# Fitting a nanobody to very short patch repair endonuclease

The site considered here on very short patch repair endonuclease, a DNA repair enzyme, is largely helical and chemically mixed. Leucines and alanines lie among charged and amide side chains, so a binder must cover nonpolar surface without stranding polar groups away from water or a hydrogen-bond partner.

Target sequence: MADVHTPEQRSFNMSRVKSKDTKPELMVRKFLHAHGFRYKLHDNTLPGKPDIVLPKYKTVIFVHGCFYHGHEGCRYFVVPKTRTEWWLNKINGNRLRDAANNARISEANWRIVTVFECELKPKSRQLTLQNLLGLLKPIST

Starting nanobody sequence: QVQLVESGGGLVQAGGSLRLSCAASGFTLSSYDTYWYRQAPGKEREWVAAIVGGYSGGEYADSVKGRFTISRDNAKNTVYLQMNSLKPEDTAVYYCYVHSLYQYWGQGTQVTVSA

Here is the predicted structure of the unmutated complex.
Amino acid sequence: MADVHTPEQRSFNMSRVKSKDTKPELMVRKFLHAHGFRYKLHDNTLPGKPDIVLPKYKTVIFVHGCFYHGHEGCRYFVVPKTRTEWWLNKINGNRLRDAANNARISEANWRIVTVFECELKPKSRQLTLQNLLGLLKPIST
Amino acid sequence: QVQLVESGGGLVQAGGSLRLSCAASGFTLSSYDTYWYRQAPGKEREWVAAIVGGYSGGEYADSVKGRFTISRDNAKNTVYLQMNSLKPEDTAVYYCYVHSLYQYWGQGTQVTVSA
């Protein structure tokens, strides 16, 4: 089974998501807010329109879906068995676009953090968010 | 421990070639996108090339397109930058870079292209 949801189900699932921390991007935003970080949304001046922008830390955060952004080694990245070459071309195109955007952001001296949705599932969530916090508040040696 | 180590830099005359290597330990490069950057003294860091994990194609900055080729050897967990037709303006420290939750930079390797 190559796709868990039909296009209508994917859209419908998003419209039925309550305003709780079930959406990965919102989960990260609420975590940052709870720890006193200020961030921007909808910053159209940066390539790729990062999900979260933290100007004080010169840091952008992308929260990527594992399927659409081709998160290799992840159980949630399963290439469909129908139209396989078409999907591979689409997914690889997304990864190349991500890489190009990341290069432009890095040239502007922004730090780039990418978090995949699987890293925010319950088993991994606390470690992922703790590591993000540590990256933004580095320990001096 | 995660490390990126660049090598292969040196002194070369204009028109010459060098191959840079970026060897990774502590993680698998094919699972990530790998970037080459360069920085000349007194200049901003400049993106050079990128290769995406699981894919053989690369992206290049306009200034190096047609002269530089990025590639990966998965068995050696190493990304390469083949630099041909080198020019004095290619003189810089070259860094490889990978990001995920963390940002990994190598220590850099010096490339000097004499006229």

All structures and outcomes here come from computation, and none from experiment. Numbering is sequential along each chain and follows no antibody scheme. Each variant is built on the baseline, the best design so far, and compared with it.

## 1. Glycine 53 to glutamate

Gly53 lies in CDR2, the second of the binder's three recognition loops. Its contacts are unknown because the starting design cannot be placed reliably on the target. The substitution gives a predicted loss. Placement stays uncertain, leaving no contacts to show whether charge or bulk is responsible.

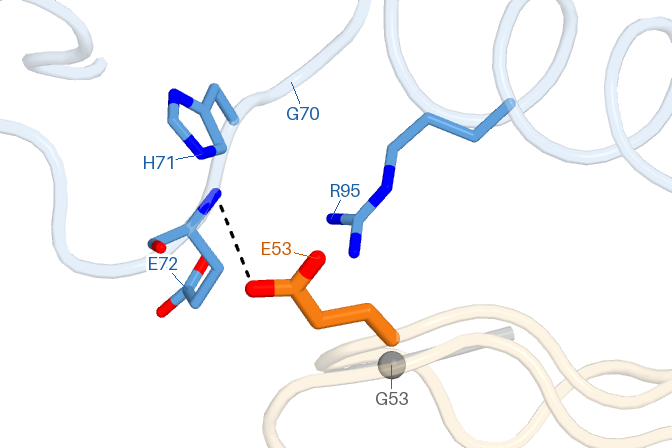
Glycine 53 to glutamate near target Glu72 and Arg95, with the old side chain in gray, the new in orange and target residues in blue. Here and below, any dashes link polar atoms that lie close in one sampled model; only those that persist from model to model count as bonds in the text.

## 2. Glycine 53 to isoleucine

The same glycine, with no assigned partners, becomes branched and nonpolar. This is also a predicted loss, again without a dependable binding geometry. Since two chemically different side chains both do worse, the position may have little room.

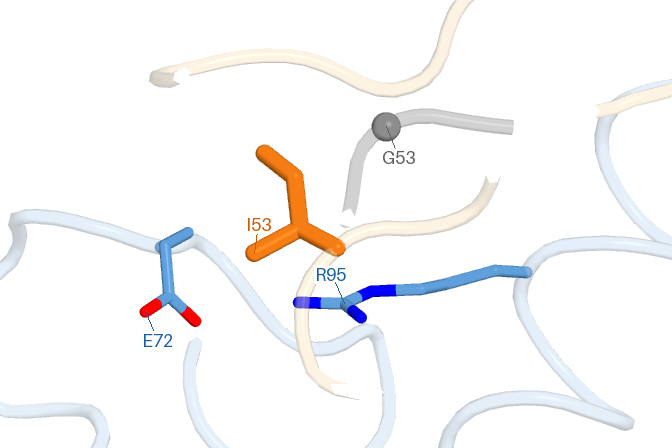
Glycine 53 to isoleucine, with target Glu72 and Arg95.

## 3. Tyrosine 35 to phenylalanine

Binder Tyr35 in CDR1, whose contacts are likewise undefined, gives up its hydroxyl and keeps its ring. A predicted loss follows. The hydroxyl may be useful, but the modelled complex is too uncertain to identify a partner for it.

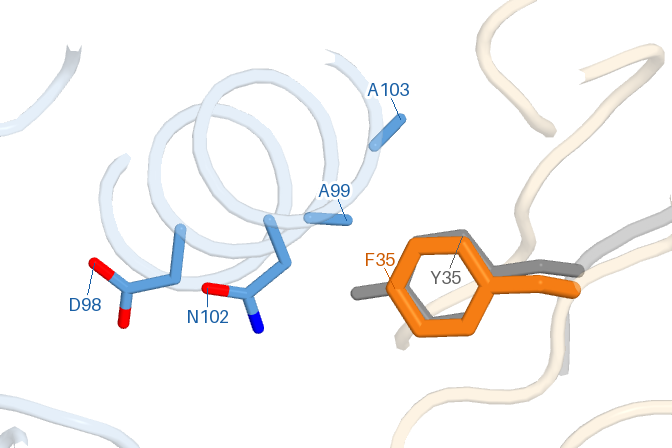
Tyrosine 35 to phenylalanine, with target Ala99, Asn102 and Ala103.

## 4. Glycine 57 to leucine

Gly57, another CDR2 residue without known contacts, acquires an aliphatic side chain. The result is a predicted gain, and this variant becomes the baseline. The nanobody now takes up a credible position, with Leu57 resting against target Asn92 and Leu96. A side chain here may supply a foothold on the helix, or replacing glycine may steady the loop.

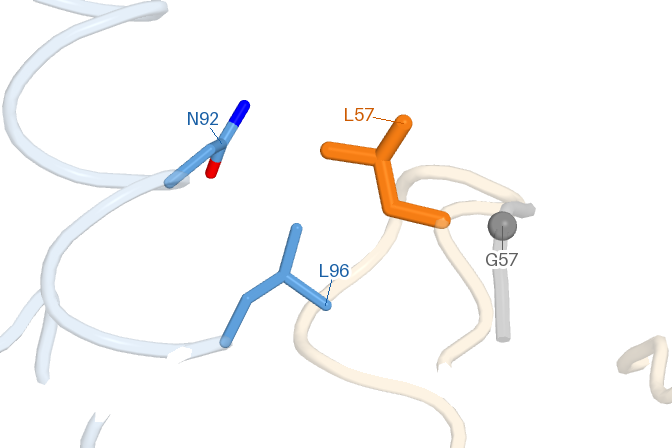
Glycine 57 to leucine, with target Asn92 and Leu96.

## 5. Serine 30 to asparagine, glycine 53 to alanine, tyrosine 55 to leucine and tyrosine 102 to arginine

In the baseline, binder Ser30 (CDR1) grazes target Glu72, and Gly53 grazes Glu72 and Arg95. Binder Tyr55 (CDR2) lies against target Leu88 and Asn92. Binder Tyr102 (CDR3) contacts target Leu135 and hydrogen-bonds to Asn131. Together the substitutions yield a predicted gain, and all four carry forward.

Ala53 makes a backbone hydrogen bond with target Arg95, and Leu55 settles against Asn92 and Arg95. Asn30 still only brushes Glu72, Arg102 has no lasting partner, and binder Asp33 loses its salt bridge to Arg95. A closer CDR2 fit may outweigh the lost contacts, though no single substitution can be credited.

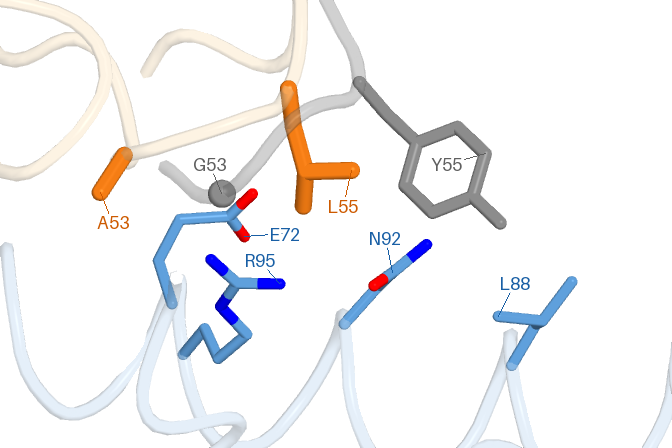
Tyrosine 55 to leucine and glycine 53 to alanine, with target Glu72, Leu88, Asn92 and Arg95.

## 6. Serine 31 to glycine

Ser31 in CDR1 makes only marginal contact with target Glu72. Removing its side chain produces a predicted loss. Gly31 holds no steady contact, and binder Tyr35 stops packing against target Asn102, so added flexibility may unsettle the loop.

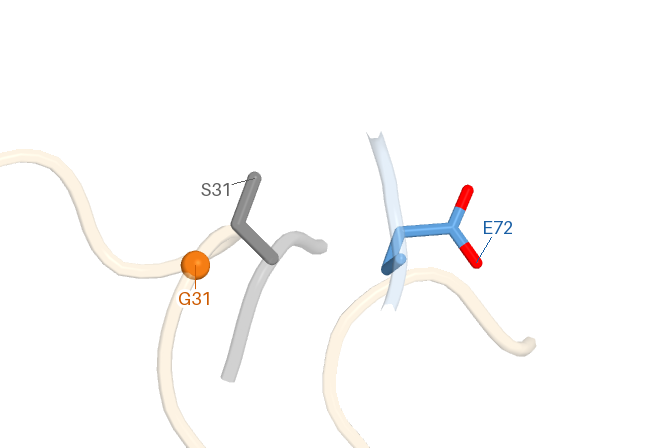
Serine 31 to glycine, with target Glu72.

## 7. Serine 100 to valine

Ser100 in CDR3 skims target Ile112, Val113 and Thr114. The variant registers a predicted loss. Val100 brushes only Ile112, although binder Trp47 gains packing against target Arg104. Branching may suit this loop poorly, but the contacts offer no clear explanation.

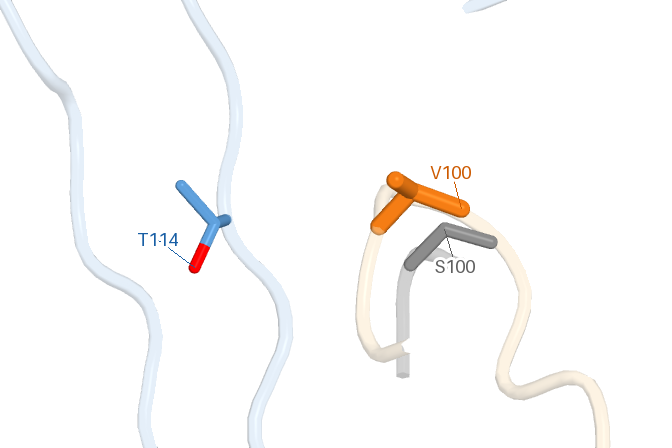
Serine 100 to valine, with target Thr114.

## 8. Valine 52 to arginine

Val52 in CDR2 sits against target Arg95 and Leu96. Arginine brings a large predicted loss, and the nanobody can no longer be placed with confidence. A long cationic side chain probably crowds this contact and may repel Arg95.

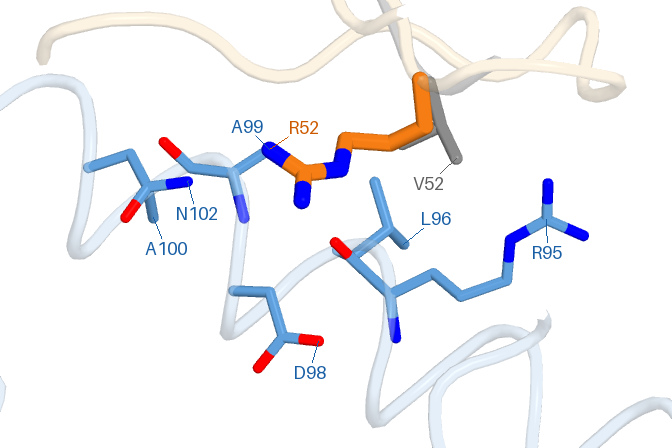
Valine 52 to arginine, laid onto the baseline's pose, with target Arg95, Leu96 and Ala99.

## 9. Glycine 54 to leucine

Gly54 in CDR2 lightly touches target Glu72 and Arg95. The predicted loss is large, and no reliable arrangement of the complex remains. The loop may need glycine's small size or its access to unusual backbone angles.

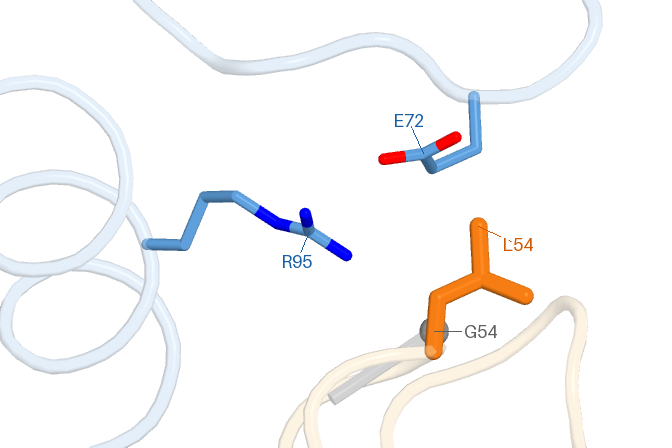
Glycine 54 to leucine, with target Glu72 and Arg95.

## 10. Tyrosine 97 to serine

Tyr97, at the base of CDR3, just reaches target Ser106. The prediction is essentially unchanged, so the baseline keeps tyrosine. Ser97 has no persistent contact. Binder Gln103 trades packing against target Arg111 for a hydrogen bond to Ser106, while binder His99 loses its packing with target Ile112. These shifts may roughly cancel.

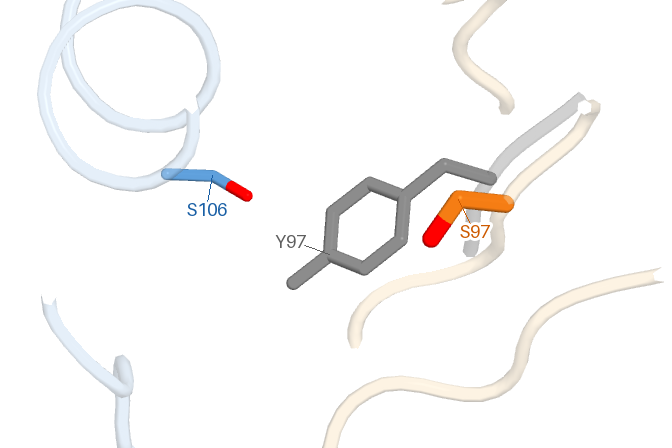
Tyrosine 97 to serine, with target Ser106.

## 11. Leucine 55 to phenylalanine, glycine 58 to arginine, histidine 99 to phenylalanine and leucine 101 to asparagine

In CDR2, Leu55 rests on target Asn92 and Arg95, and Gly58 grazes Leu96. In CDR3, His99 lies against target Asn102 and Ile112, while Leu101 skims Val113, Thr114, Asn131 and Leu135. The combination causes a large predicted loss and leaves the binding geometry unresolved. Three positions grow bulkier, so crowding is plausible, but the individual effects cannot be separated.

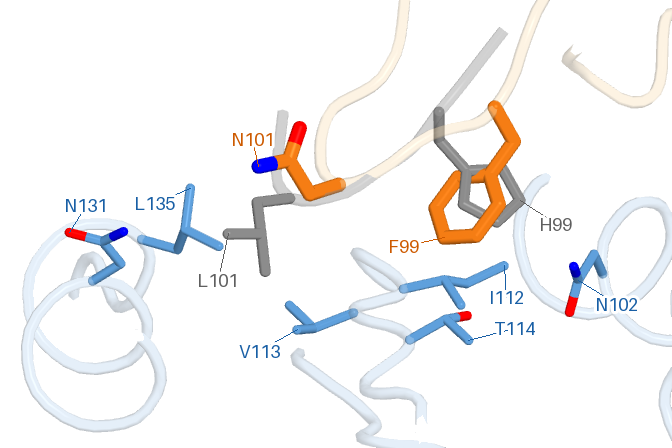
Histidine 99 to phenylalanine and leucine 101 to asparagine, with target Asn102, Ile112, Thr114 and Leu135.

## 12. Aspartate 33 to tyrosine, glycine 54 to tyrosine, leucine 55 to methionine and leucine 57 to isoleucine

Binder Asp33 brushes target Ala99, and Gly54 brushes Glu72 and Arg95. Both binder leucines contact target Asn92, with Leu55 also meeting Arg95 and Leu57 meeting Leu96. A large predicted loss results, with no trustworthy placement. Bulk at position 54 could be enough, as variant 9 suggests, though the other substitutions may contribute.

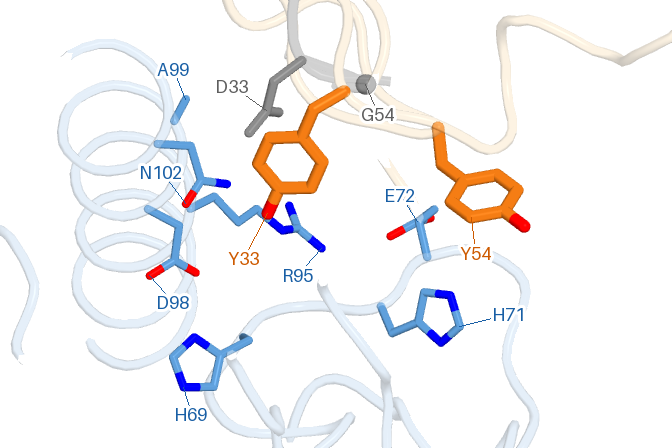
Aspartate 33 to tyrosine and glycine 54 to tyrosine, with target Glu72, Arg95 and Ala99.

## 13. Tyrosine 35 to methionine

In the current baseline, binder Tyr35 covers target Ala99, Asn102 and Ala103. Methionine leads to a large predicted loss, and its contacts cannot be assigned. A flat ring probably covers the small alanines better than a flexible chain does. The earlier loss with phenylalanine suggests that the hydroxyl matters too.

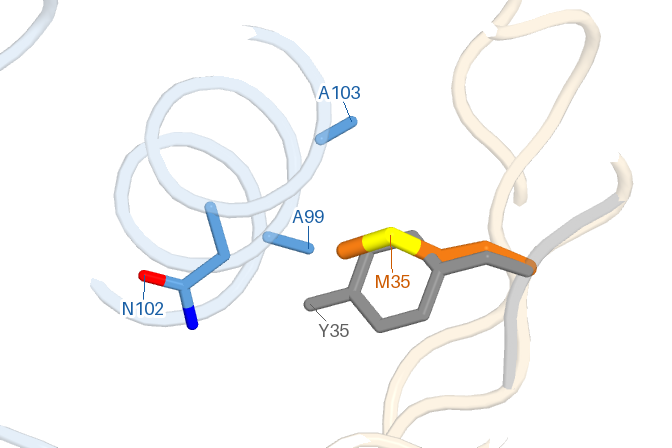
Tyrosine 35 to methionine, laid onto the baseline's pose, with target Ala99, Asn102 and Ala103.

## 14. Leucine 57 to serine

Binder Leu57 spans target Asn92 and Leu96. Serine is predicted to be about neutral, and leucine stays. Ser57 retains the Leu96 contact, and binder Trp47 picks up target Arg104. The gain in variant 4 may therefore owe more to replacing glycine than to leucine's hydrophobic bulk.

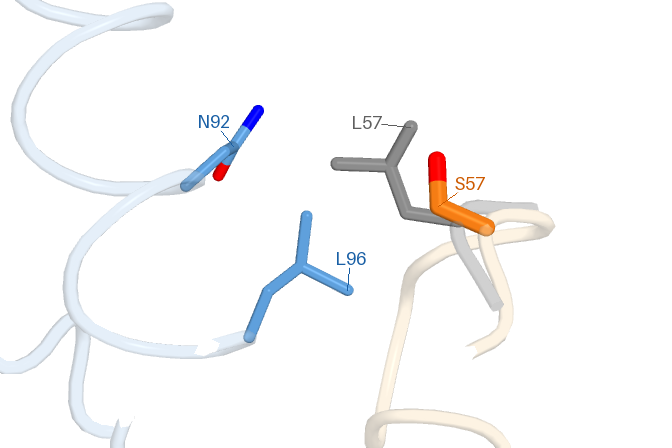
Leucine 57 to serine, with target Asn92 and Leu96.

## 15. Histidine 99 to asparagine

His99 in CDR3 leans on target Asn102 and Ile112. Asparagine gives a predicted gain and enters the baseline. It hydrogen-bonds to the backbone of Ile112, while binder Trp47 gains packing against target Arg104. The compact amide seems better suited than the ring to meeting a backbone group on this strand.

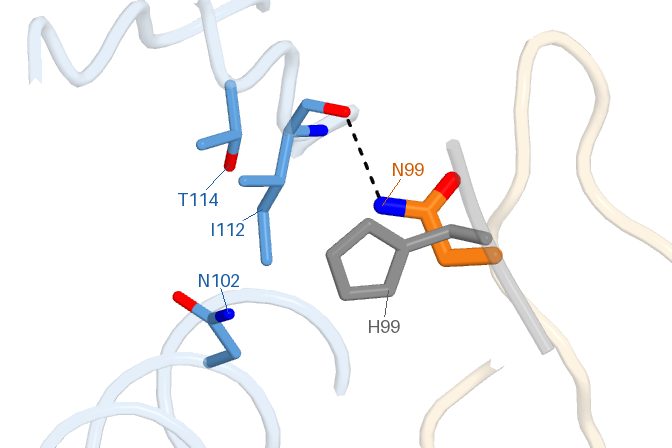
Histidine 99 to asparagine, with target Asn102, Ile112 and Thr114.

## 16. Leucine 101 to glycine

Leu101 in CDR3 now makes only glancing contact with target Leu135. Trimming it to glycine is a predicted gain, and the substitution is kept. Gly101 still grazes Leu135, and binder Tyr35 loses its packing with target Asn102. These contacts do not explain the gain, which might reflect a less strained loop.

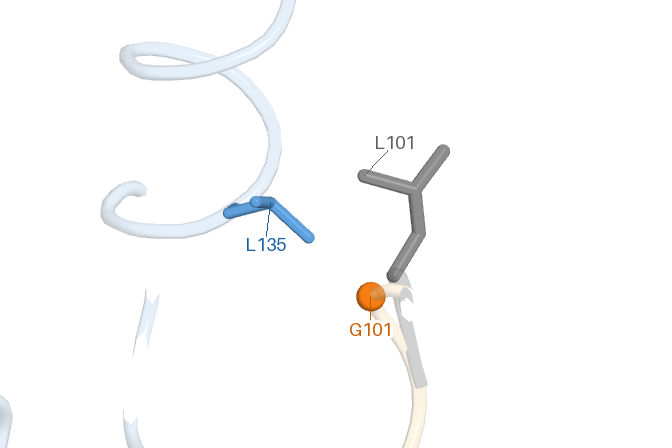
Leucine 101 to glycine, with target Leu135.

## The resulting design

Variant 16 is the best overall, a large predicted gain over the start, with an interface modelled at moderate confidence. It carries Asn30, Ala53, Leu55, Leu57, Asn99, Gly101 and Arg102.

Final sequence: QVQLVESGGGLVQAGGSLRLSCAASGFTLNSYDTYWYRQAPGKEREWVAAIVAGLSLGEYADSVKGRFTISRDNAKNTVYLQMNSLKPEDTAVYYCYVNSGRQYWGQGTQVTVSA

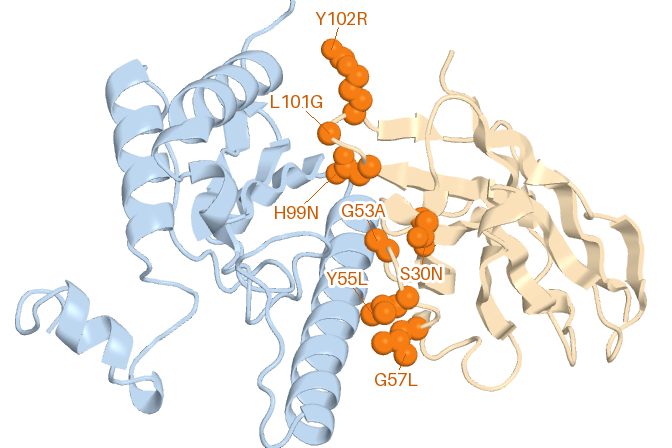
The whole final complex, with the target in pale blue, the binder in pale orange and side chains that differ from the start as orange spheres.

## What this target wants from a binder

The predictions favor a compact CDR2 against target Asn92, Arg95 and Leu96. Binder Val52, Leu55 and Leu57 provide aliphatic packing, Glu59 also meets Leu96, and Ala53 makes a backbone hydrogen bond with Arg95. Position 57 accepts serine about as well as leucine, while positions 53 and 54 appear best kept small.

Further along the helix, the models favor tyrosine at binder position 35, over target Ala103. Framework residues contribute too, though none is varied here. Binder Tyr37 hydrogen-bonds to the Ala103 backbone and contacts Glu107. Binder Trp47 covers Ala100, Ala103 and Arg104 and makes a backbone hydrogen bond with Glu107, while binder Arg45 hydrogen-bonds to Asn109. In CDR3, the preference is for a small amide at 99, bonded to the target Ile112 backbone, and for glycine over leucine at 101.

On the binder, the predictions weigh most heavily against arginine at 52, bulk at 54 and methionine at 35. They also disfavor glycine at 31, phenylalanine at 35, glutamate or isoleucine at 53, and valine at 100.